The surface that the binder covers on this DUF2147 domain-containing protein is a group of β-strands and their connecting loops, with a mix of charged and nonpolar side chains.

The target's sequence: MNSFSGNKNMRIQILLTAFAACWIAAPVHASDINVVGLWLTADGSAHVDIADCGDGTPCGTVVWVDPNQPGTGTDDNNPDPELKGQSIVGSKMLWGFKPNSEKWGSGKIYDARDGKTYKSKLKLTEDGKLNVKGCVGPFCKTLVWTRVAAE

The starting binder, a 65-residue minibinder: DEELEEFVERLMELYRENPEEFREVLKENLGEDEEFDVDEEVSEEEFDEAADEIREALLRWLRRV

Backbone model:
Amino acid sequence: MNSFSGNKNMRIQILLTAFAACWIAAPVHASDINVVGLWLTADGSAHVDIADCGDGTPCGTVVWVDPNQPGTGTDDNNPDPELKGQSIVGSKMLWGFKPNSEKWGSGKIYDARDGKTYKSKLKLTEDGKLNVKGCVGPFCKTLVWTRVAAE
Amino acid sequence: DEELEEFVERLMELYRENPEEFREVLKENLGEDEEFDVDEEVSEEEFDEAADEIREALLRWLRRV
């Protein structure tokens, strides 16, 4: 009858196994989104916060609207009945981008003033401004956004 | 507004014939703080399929000035 359970060799192997299991590499989630930050729109009417959508691509949310601008602060022209009348502050303005070298392409920009969504591209300029492009077919208009100074 | 619609139709025809001149004409009508360009990679089929959207966008952009 060998009911000897004093196996110090087994404890040493368990410790080695547990130590090896603790060395499983932690996940790395570095994102290189060069356009992240708080931006003032070209006409000065809004601040847009650009952040990671959760997949390494940029999303833009309206976080401030100039109170002196005409309108109700609601998205009255949105063609989606579930979104029509939503608050402009907190609404999504930029999404769906794909990386393209140093730029972001194939995205979308929504303009609450006309209720239209345009194809969009984003490019950070050498002087730290943001070229925000909106396109219909081959025709594109570019607006220049500037960073909002911190505090 | 029939004059603006006719102007937009001429612009769309000009794009097909002379994109460089189209760019200059539209730039003159959009104002100094807006930049306009043409994506040369859009096919004629893509242009034709989007023609109504293009017309509506040009009308909106030019009317807002």

Every structure and outcome here is a computed prediction, and none has been checked by experiment. Each design is made from the template, meaning the best binder so far, which at first is the starting sequence.

After D37F and I54R, is the binder predicted to bind more or less avidly? Less avidly, it seems. The edits put an aromatic ring in place of an acid on the binder's strand, and a charge in place of a hydrophobic side chain in its helix 3. Neither binder can be placed reliably on the target, so contacts offer no explanation. The template stays.

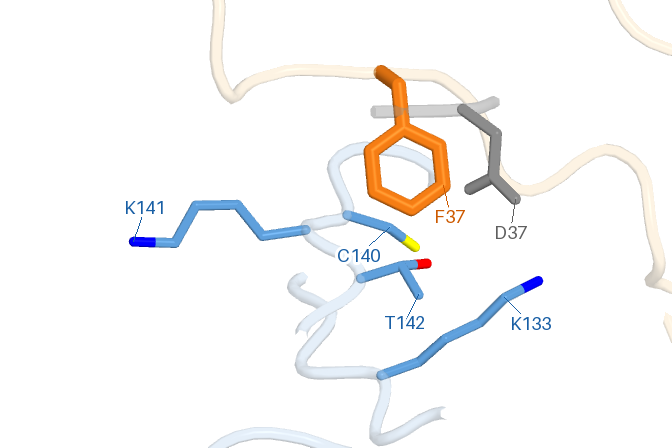
D37F near target K133, C140, K141 and T142, with the old side chain gray, the new one orange and target residues blue. These views use one predicted model apiece and draw its polar contacts as dashes; the discussion ignores those that don't recur across predictions.

Do F47V and W61A reduce the binder's predicted affinity? Yes, they reduce it, and both are dropped. Two large aromatics in helix 3 become small side chains. This may remove nonpolar surface needed for folding or binding, but there is no dependable pose before or after to show it.

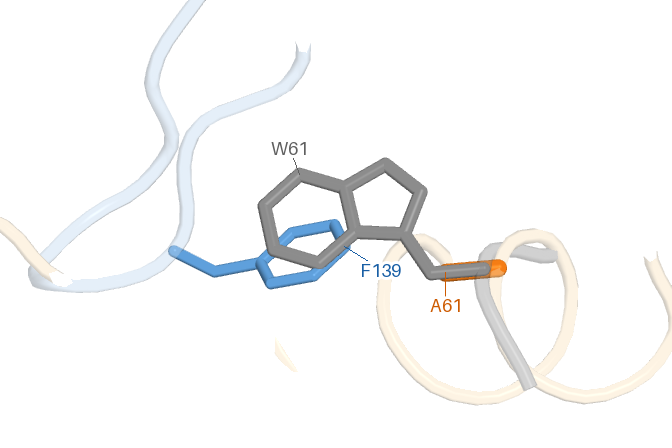
W61A near target F139, with the old binder laid onto the new pose.

Does modelled binding rise after L59I and V65L? Yes, it rises, and this design becomes the template. The binder now has a well-defined position on the target, yet neither I59 in helix 3 nor L65 at the chain's end makes lasting contact there. The effect may be indirect, perhaps through how the helix settles, and cannot be assigned to either edit.

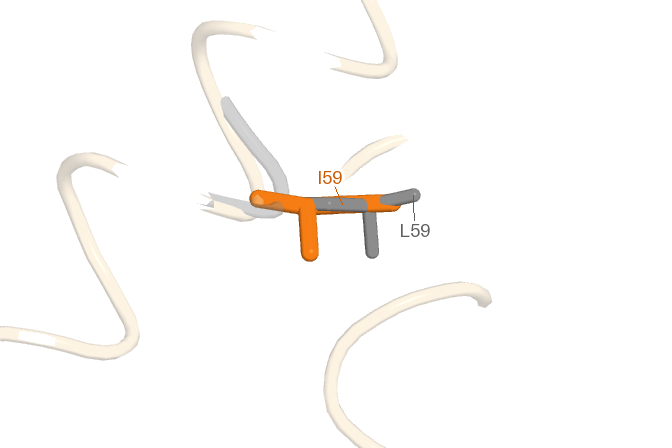
L59I, with no target residue close enough to be drawn.

Is the design with V42D and R60Y expected to bind less or more avidly than the template? Far less avidly, so it is set aside. In the template, the binder's loop residue V42 rests on target G137 and P138, and R60 in helix 3 lies against target D114. After the edits, the pose becomes uncertain. Aspartate probably suits that nonpolar turn poorly, and tyrosine gives up a positive charge beside an acid. Either could be responsible.

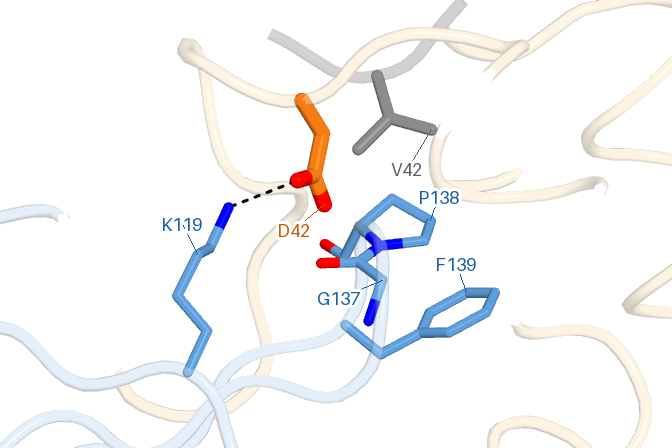
V42D beside target K119, G137, P138 and F139.

With F36W and R60K, does the modelled binder hold the target more or less tightly? Less tightly, it appears, and the template is unchanged. On the binder's strand, W36 leans on target K141 just as F36 does. K60, however, only grazes target D114. Arginine's broad charged tip may fit there better than lysine's amine, although the added bulk at 36 could also cost something.

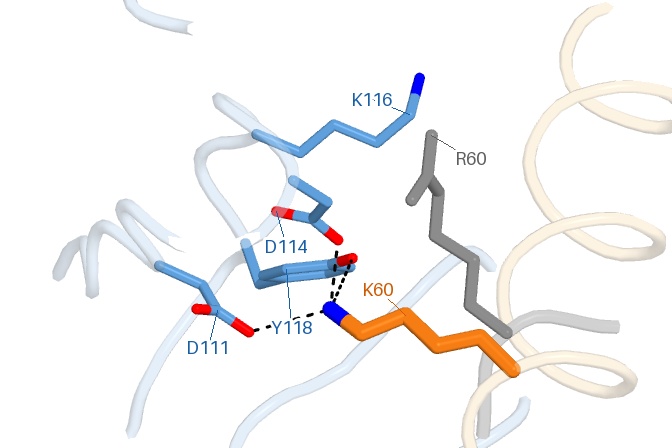
R60K among target D111, D114, K116 and Y118.

Do I54Y and L58A lower the computed affinity? Yes, sharply, and neither is kept. In the template's helix 3, I54 covers target V136, G137 and F139, while L58 also meets F139. The edited binder finds no reliable placement. A plausible reading is that this hydrophobic patch needs a close fit, with tyrosine too large at one position and alanine too small at the other.

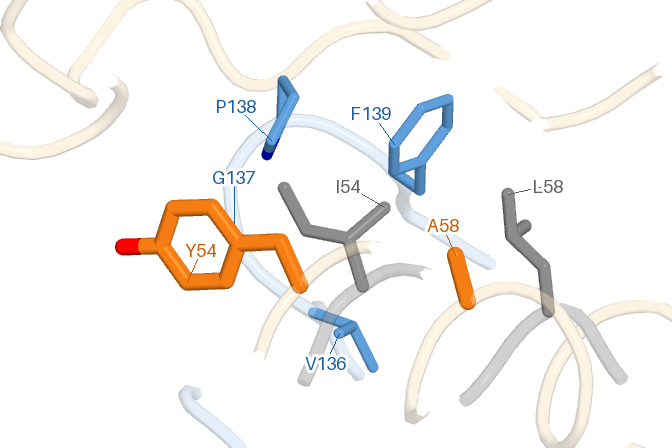
I54Y and L58A beside target V136, G137, P138 and F139.

Does predicted binding rise after F36E and E41D? No, it falls steeply, and the template stands. Binder F36 lies against target K141, whereas E41, in the loop after the strand, has no regular partner on the target. Glutamate might seem a natural match for lysine, but the new design has no clear pose. Position 36 may need to cover the lysine's hydrocarbon stem, though the shorter side chain at 41 cannot be cleared of blame.

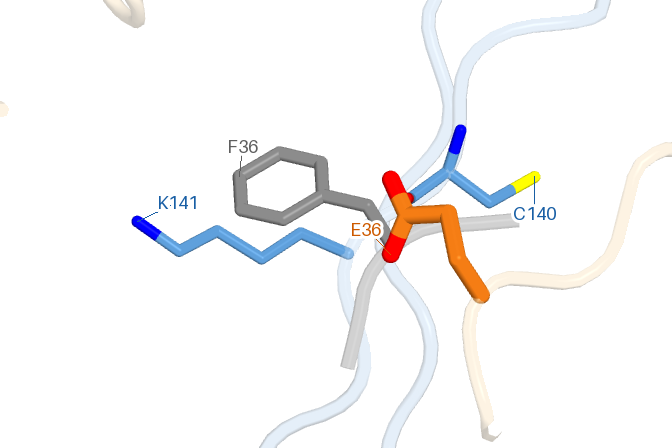
F36E next to target C140 and K141.

Should the design with F22A and A50M be expected to bind less or more avidly than the template? Far more avidly, and it takes over as template. In helix 3, A50 makes no consistent contact, but M50 reaches target V136 and G137. In helix 2, F22A gives up contact with target F139, while L11 of the binder's helix 1 gains it. The flexible methionine probably fills space over the nonpolar patch, and removing the ring may let the helices resettle around F139. Their shares cannot be separated.

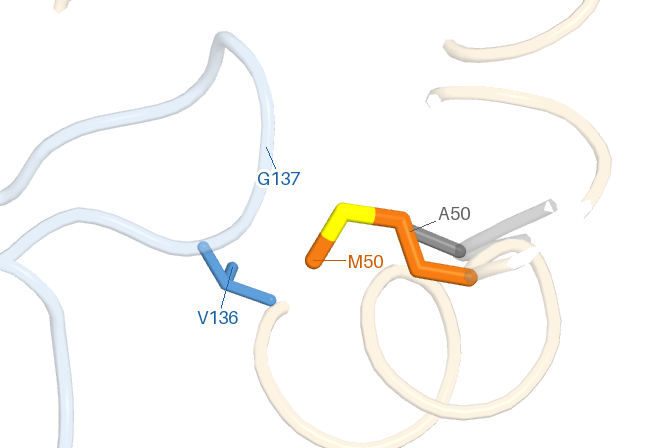
A50M beside target V136 and G137.

After V38Y and I54Y, is the predicted grip stronger or weaker? Much weaker, it seems, so both edits are discarded. V38 on the binder's strand sits against target F139, but Y38 only brushes P138 and C140. Y54 keeps target V136 and G137 while trading F139 for P138, and binder M50 loses its hold on V136 and G137. Binder D39 gains a salt bridge to target K119 and contact with P138, evidently too little to compensate. The tyrosines likely crowd a patch that smaller aliphatic side chains fit well.

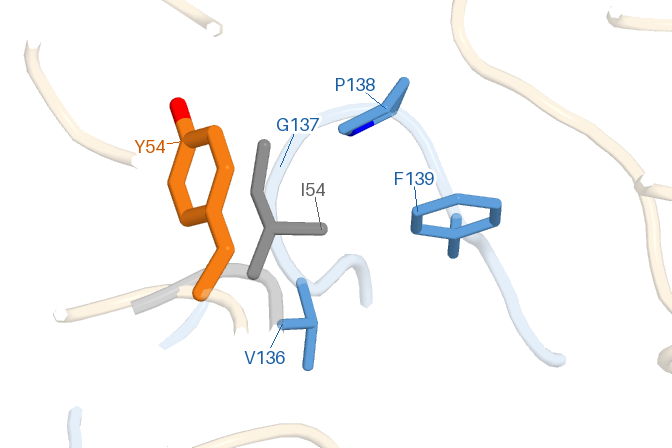
I54Y against target V136, G137, P138 and F139.

Do F47N and A57S reduce the expected affinity? Yes, greatly, and the template is retained. Both edits make helix 3 more polar. F47 covers target P138 and F139, while N47 scarcely reaches P138. S57 still meets target V136, as A57 does, and binder D39 shifts from target C140 to P138. Losing the aromatic cover looks the likelier cause, but a hydroxyl against valine may also be unfavorable.

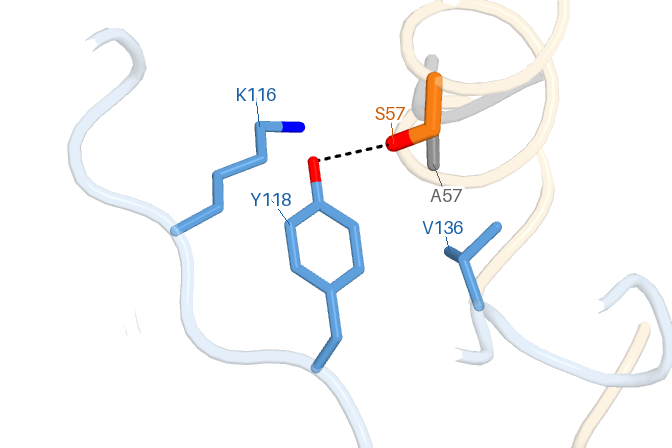
A57S near target K116, Y118 and V136.

Does computed binding improve after F36I and W61Y? No, it falls, and neither edit goes forward. I36 preserves the contact with target K141. In helix 3, W61 spans target Y118, C135, V136, C140 and K141, of which Y61 keeps only K141, adding a hydrogen bond to the G134 backbone. Binder R60 also leaves target D114, hydrogen-bonding to Y118 but approaching the like charge of K116. The new hydrogen bonds probably cannot replace tryptophan's broad packing.

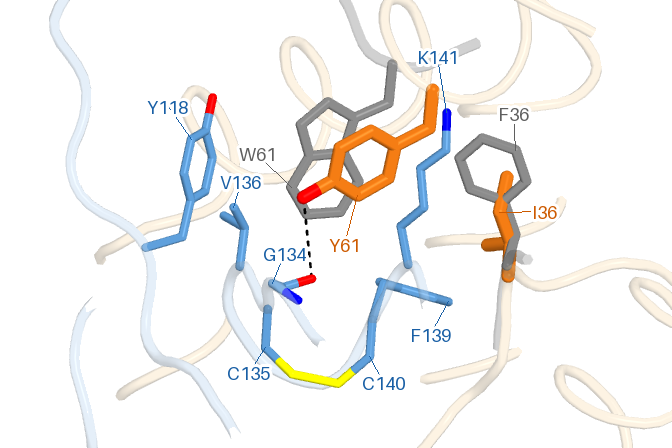
W61Y and F36I with target Y118, G134, C135, V136, C140 and K141.

Is the design with F36M and A57V predicted to bind less or more avidly than the template? More avidly, and both edits are carried forward. M36 continues to lie along target K141, so that contact needs no ring. V57 keeps alanine's contact with target V136 and extends to K116 and Y118. This wider nonpolar contact is a plausible source of the gain, though methionine may contribute.

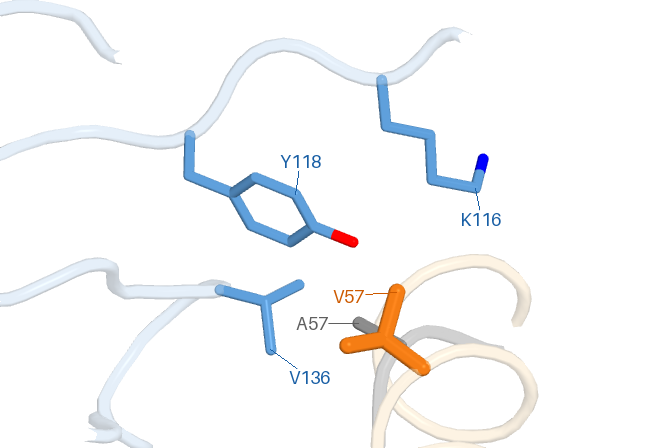
A57V with target K116, Y118 and V136.

After Y15F and E40Q, does the modelled binder bind more or less avidly? Less avidly, it seems, leaving the template as it is. F15 in helix 1 touches target P138 and F139, as Y15 does. The binder's loop residue E40 forms a salt bridge with target K121, rests on C135 and P138, and shares a backbone hydrogen bond with P138. Neutral Q40 makes only glancing contacts. Losing these bonds with nothing gained elsewhere may explain the decline, but the missing hydroxyl at 15 could matter too.

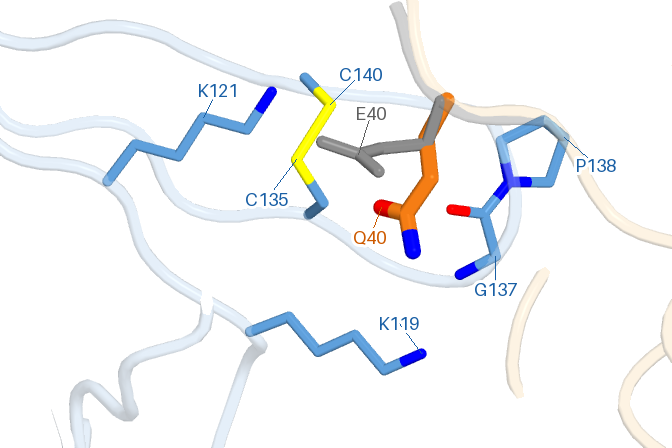
E40Q among target K119, K121, C135, G137, P138 and C140.

Do V42Y and F47L weaken the predicted affinity? Yes, they weaken it, and both are left behind. Y42 holds on to target G137 and P138 and adds hydrogen bonds to K119 and the G137 backbone. L47 keeps target P138 but loses F139, which binder L26 now touches. Meanwhile binder E40 loses its K121 salt bridge, its C135 contact and its backbone bond to P138. The local gains seem to come at the price of disturbing the neighboring loop.

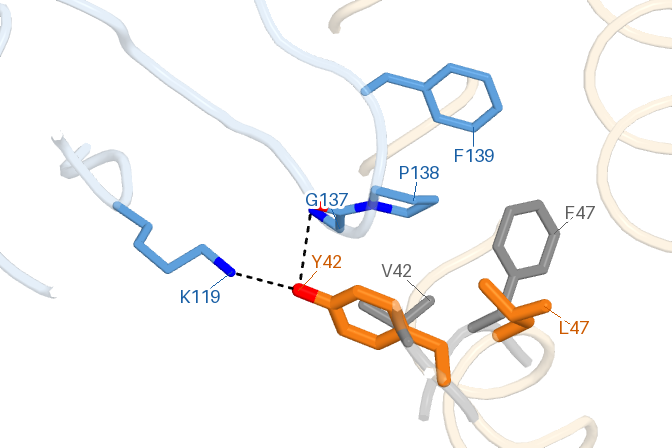
V42Y and F47L around target K119, G137, P138 and F139.

Does modelled binding rise after M36I and E40G? No, it stays about flat, so the template remains. I36 meets target K141 as methionine does. G40 loses the K121 salt bridge, the C135 contact and the backbone bond, and hardly touches P138. This time, however, binder D39 takes over the bridge to target K121. Binder L26 and W61 also gain contact with F139, while I54 loses G137. A neighboring acid can apparently stand in for E40.

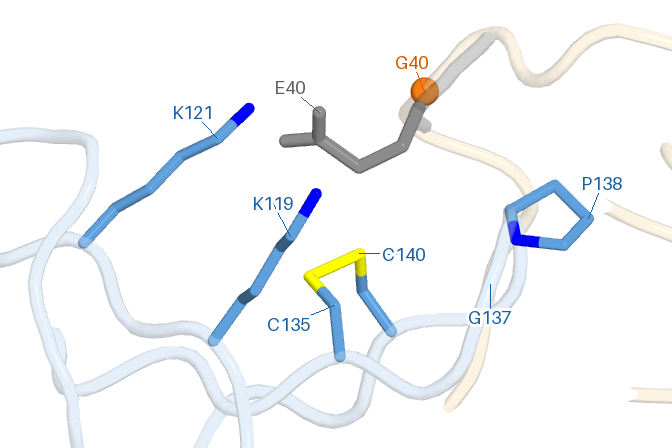
E40G near target K119, K121, C135, G137, P138 and C140.

Is the design with R23K and L58M expected to bind less or more avidly than the template? More avidly, and it becomes the template. Position 23 in helix 2 has no stable contact with the target either way. M58 retains leucine's contact with target F139 and also reaches V136. Binder D39 gains a salt bridge and a backbone hydrogen bond to target K121, plus contact with K133, while binder E56 loses its bridge to K116. Methionine's longer reach is a likely contributor, though it is not tested alone.

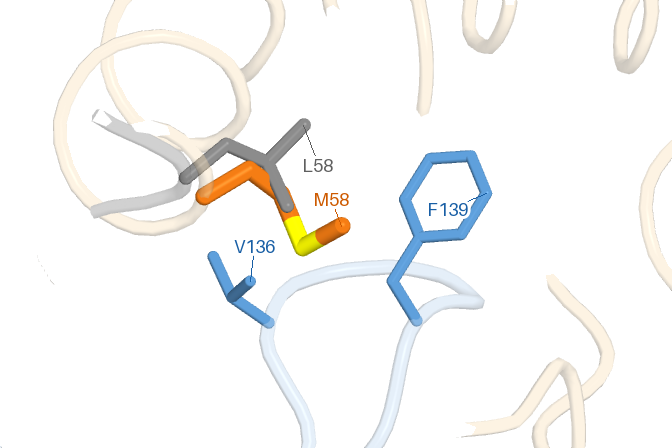
L58M beside target V136 and F139.

That design is the best overall, with a confidently modelled interface and far better predicted binding than the start. It carries F22A, R23K, F36M, A50M, A57V, L58M, L59I and V65L.

Its sequence: DEELEEFVERLMELYRENPEEAKEVLKENLGEDEEMDVDEEVSEEEFDEMADEIREVMIRWLRRL

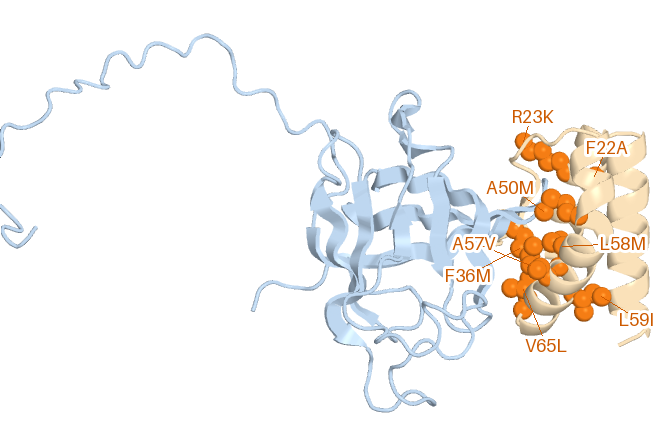
The whole final complex, with the target pale blue, the binder pale orange and side chains that differ from the start as orange spheres.

The predictions favor a binder that encloses the target's nonpolar turn, V136 to F139, in closely fitting hydrophobic side chains. Helix 3 supplies aliphatic M50, I54, V57 and M58, flanked by aromatic F47 on target P138 and a broad tryptophan at 61 that stretches from target Y118 to K141. Binder L11, Y15, V38 and V42 complete the cover.

Around that center, they favor backbone pairing from binder E35, D37, D39 and E40 to target T142, C140 and P138, with a medium-sized nonpolar side chain at 36 along target K141. Acids at binder positions 37, 39, 40, 46 and 53 answer target K116, K119, K121 and K133, and an arginine at 60 pairs with target D114.

Because the edits come in pairs, the warnings are inferences. The predictions disfavor charged or polar replacements at binder positions 36, 47, 54 and 57, aspartate at 42, bulky tyrosines at 38, 42 and 54, and smaller side chains at 47, 58 and 61. They also argue against replacing R60, leaving target K121 without an acid, or giving up broad nonpolar packing to gain a hydrogen bond.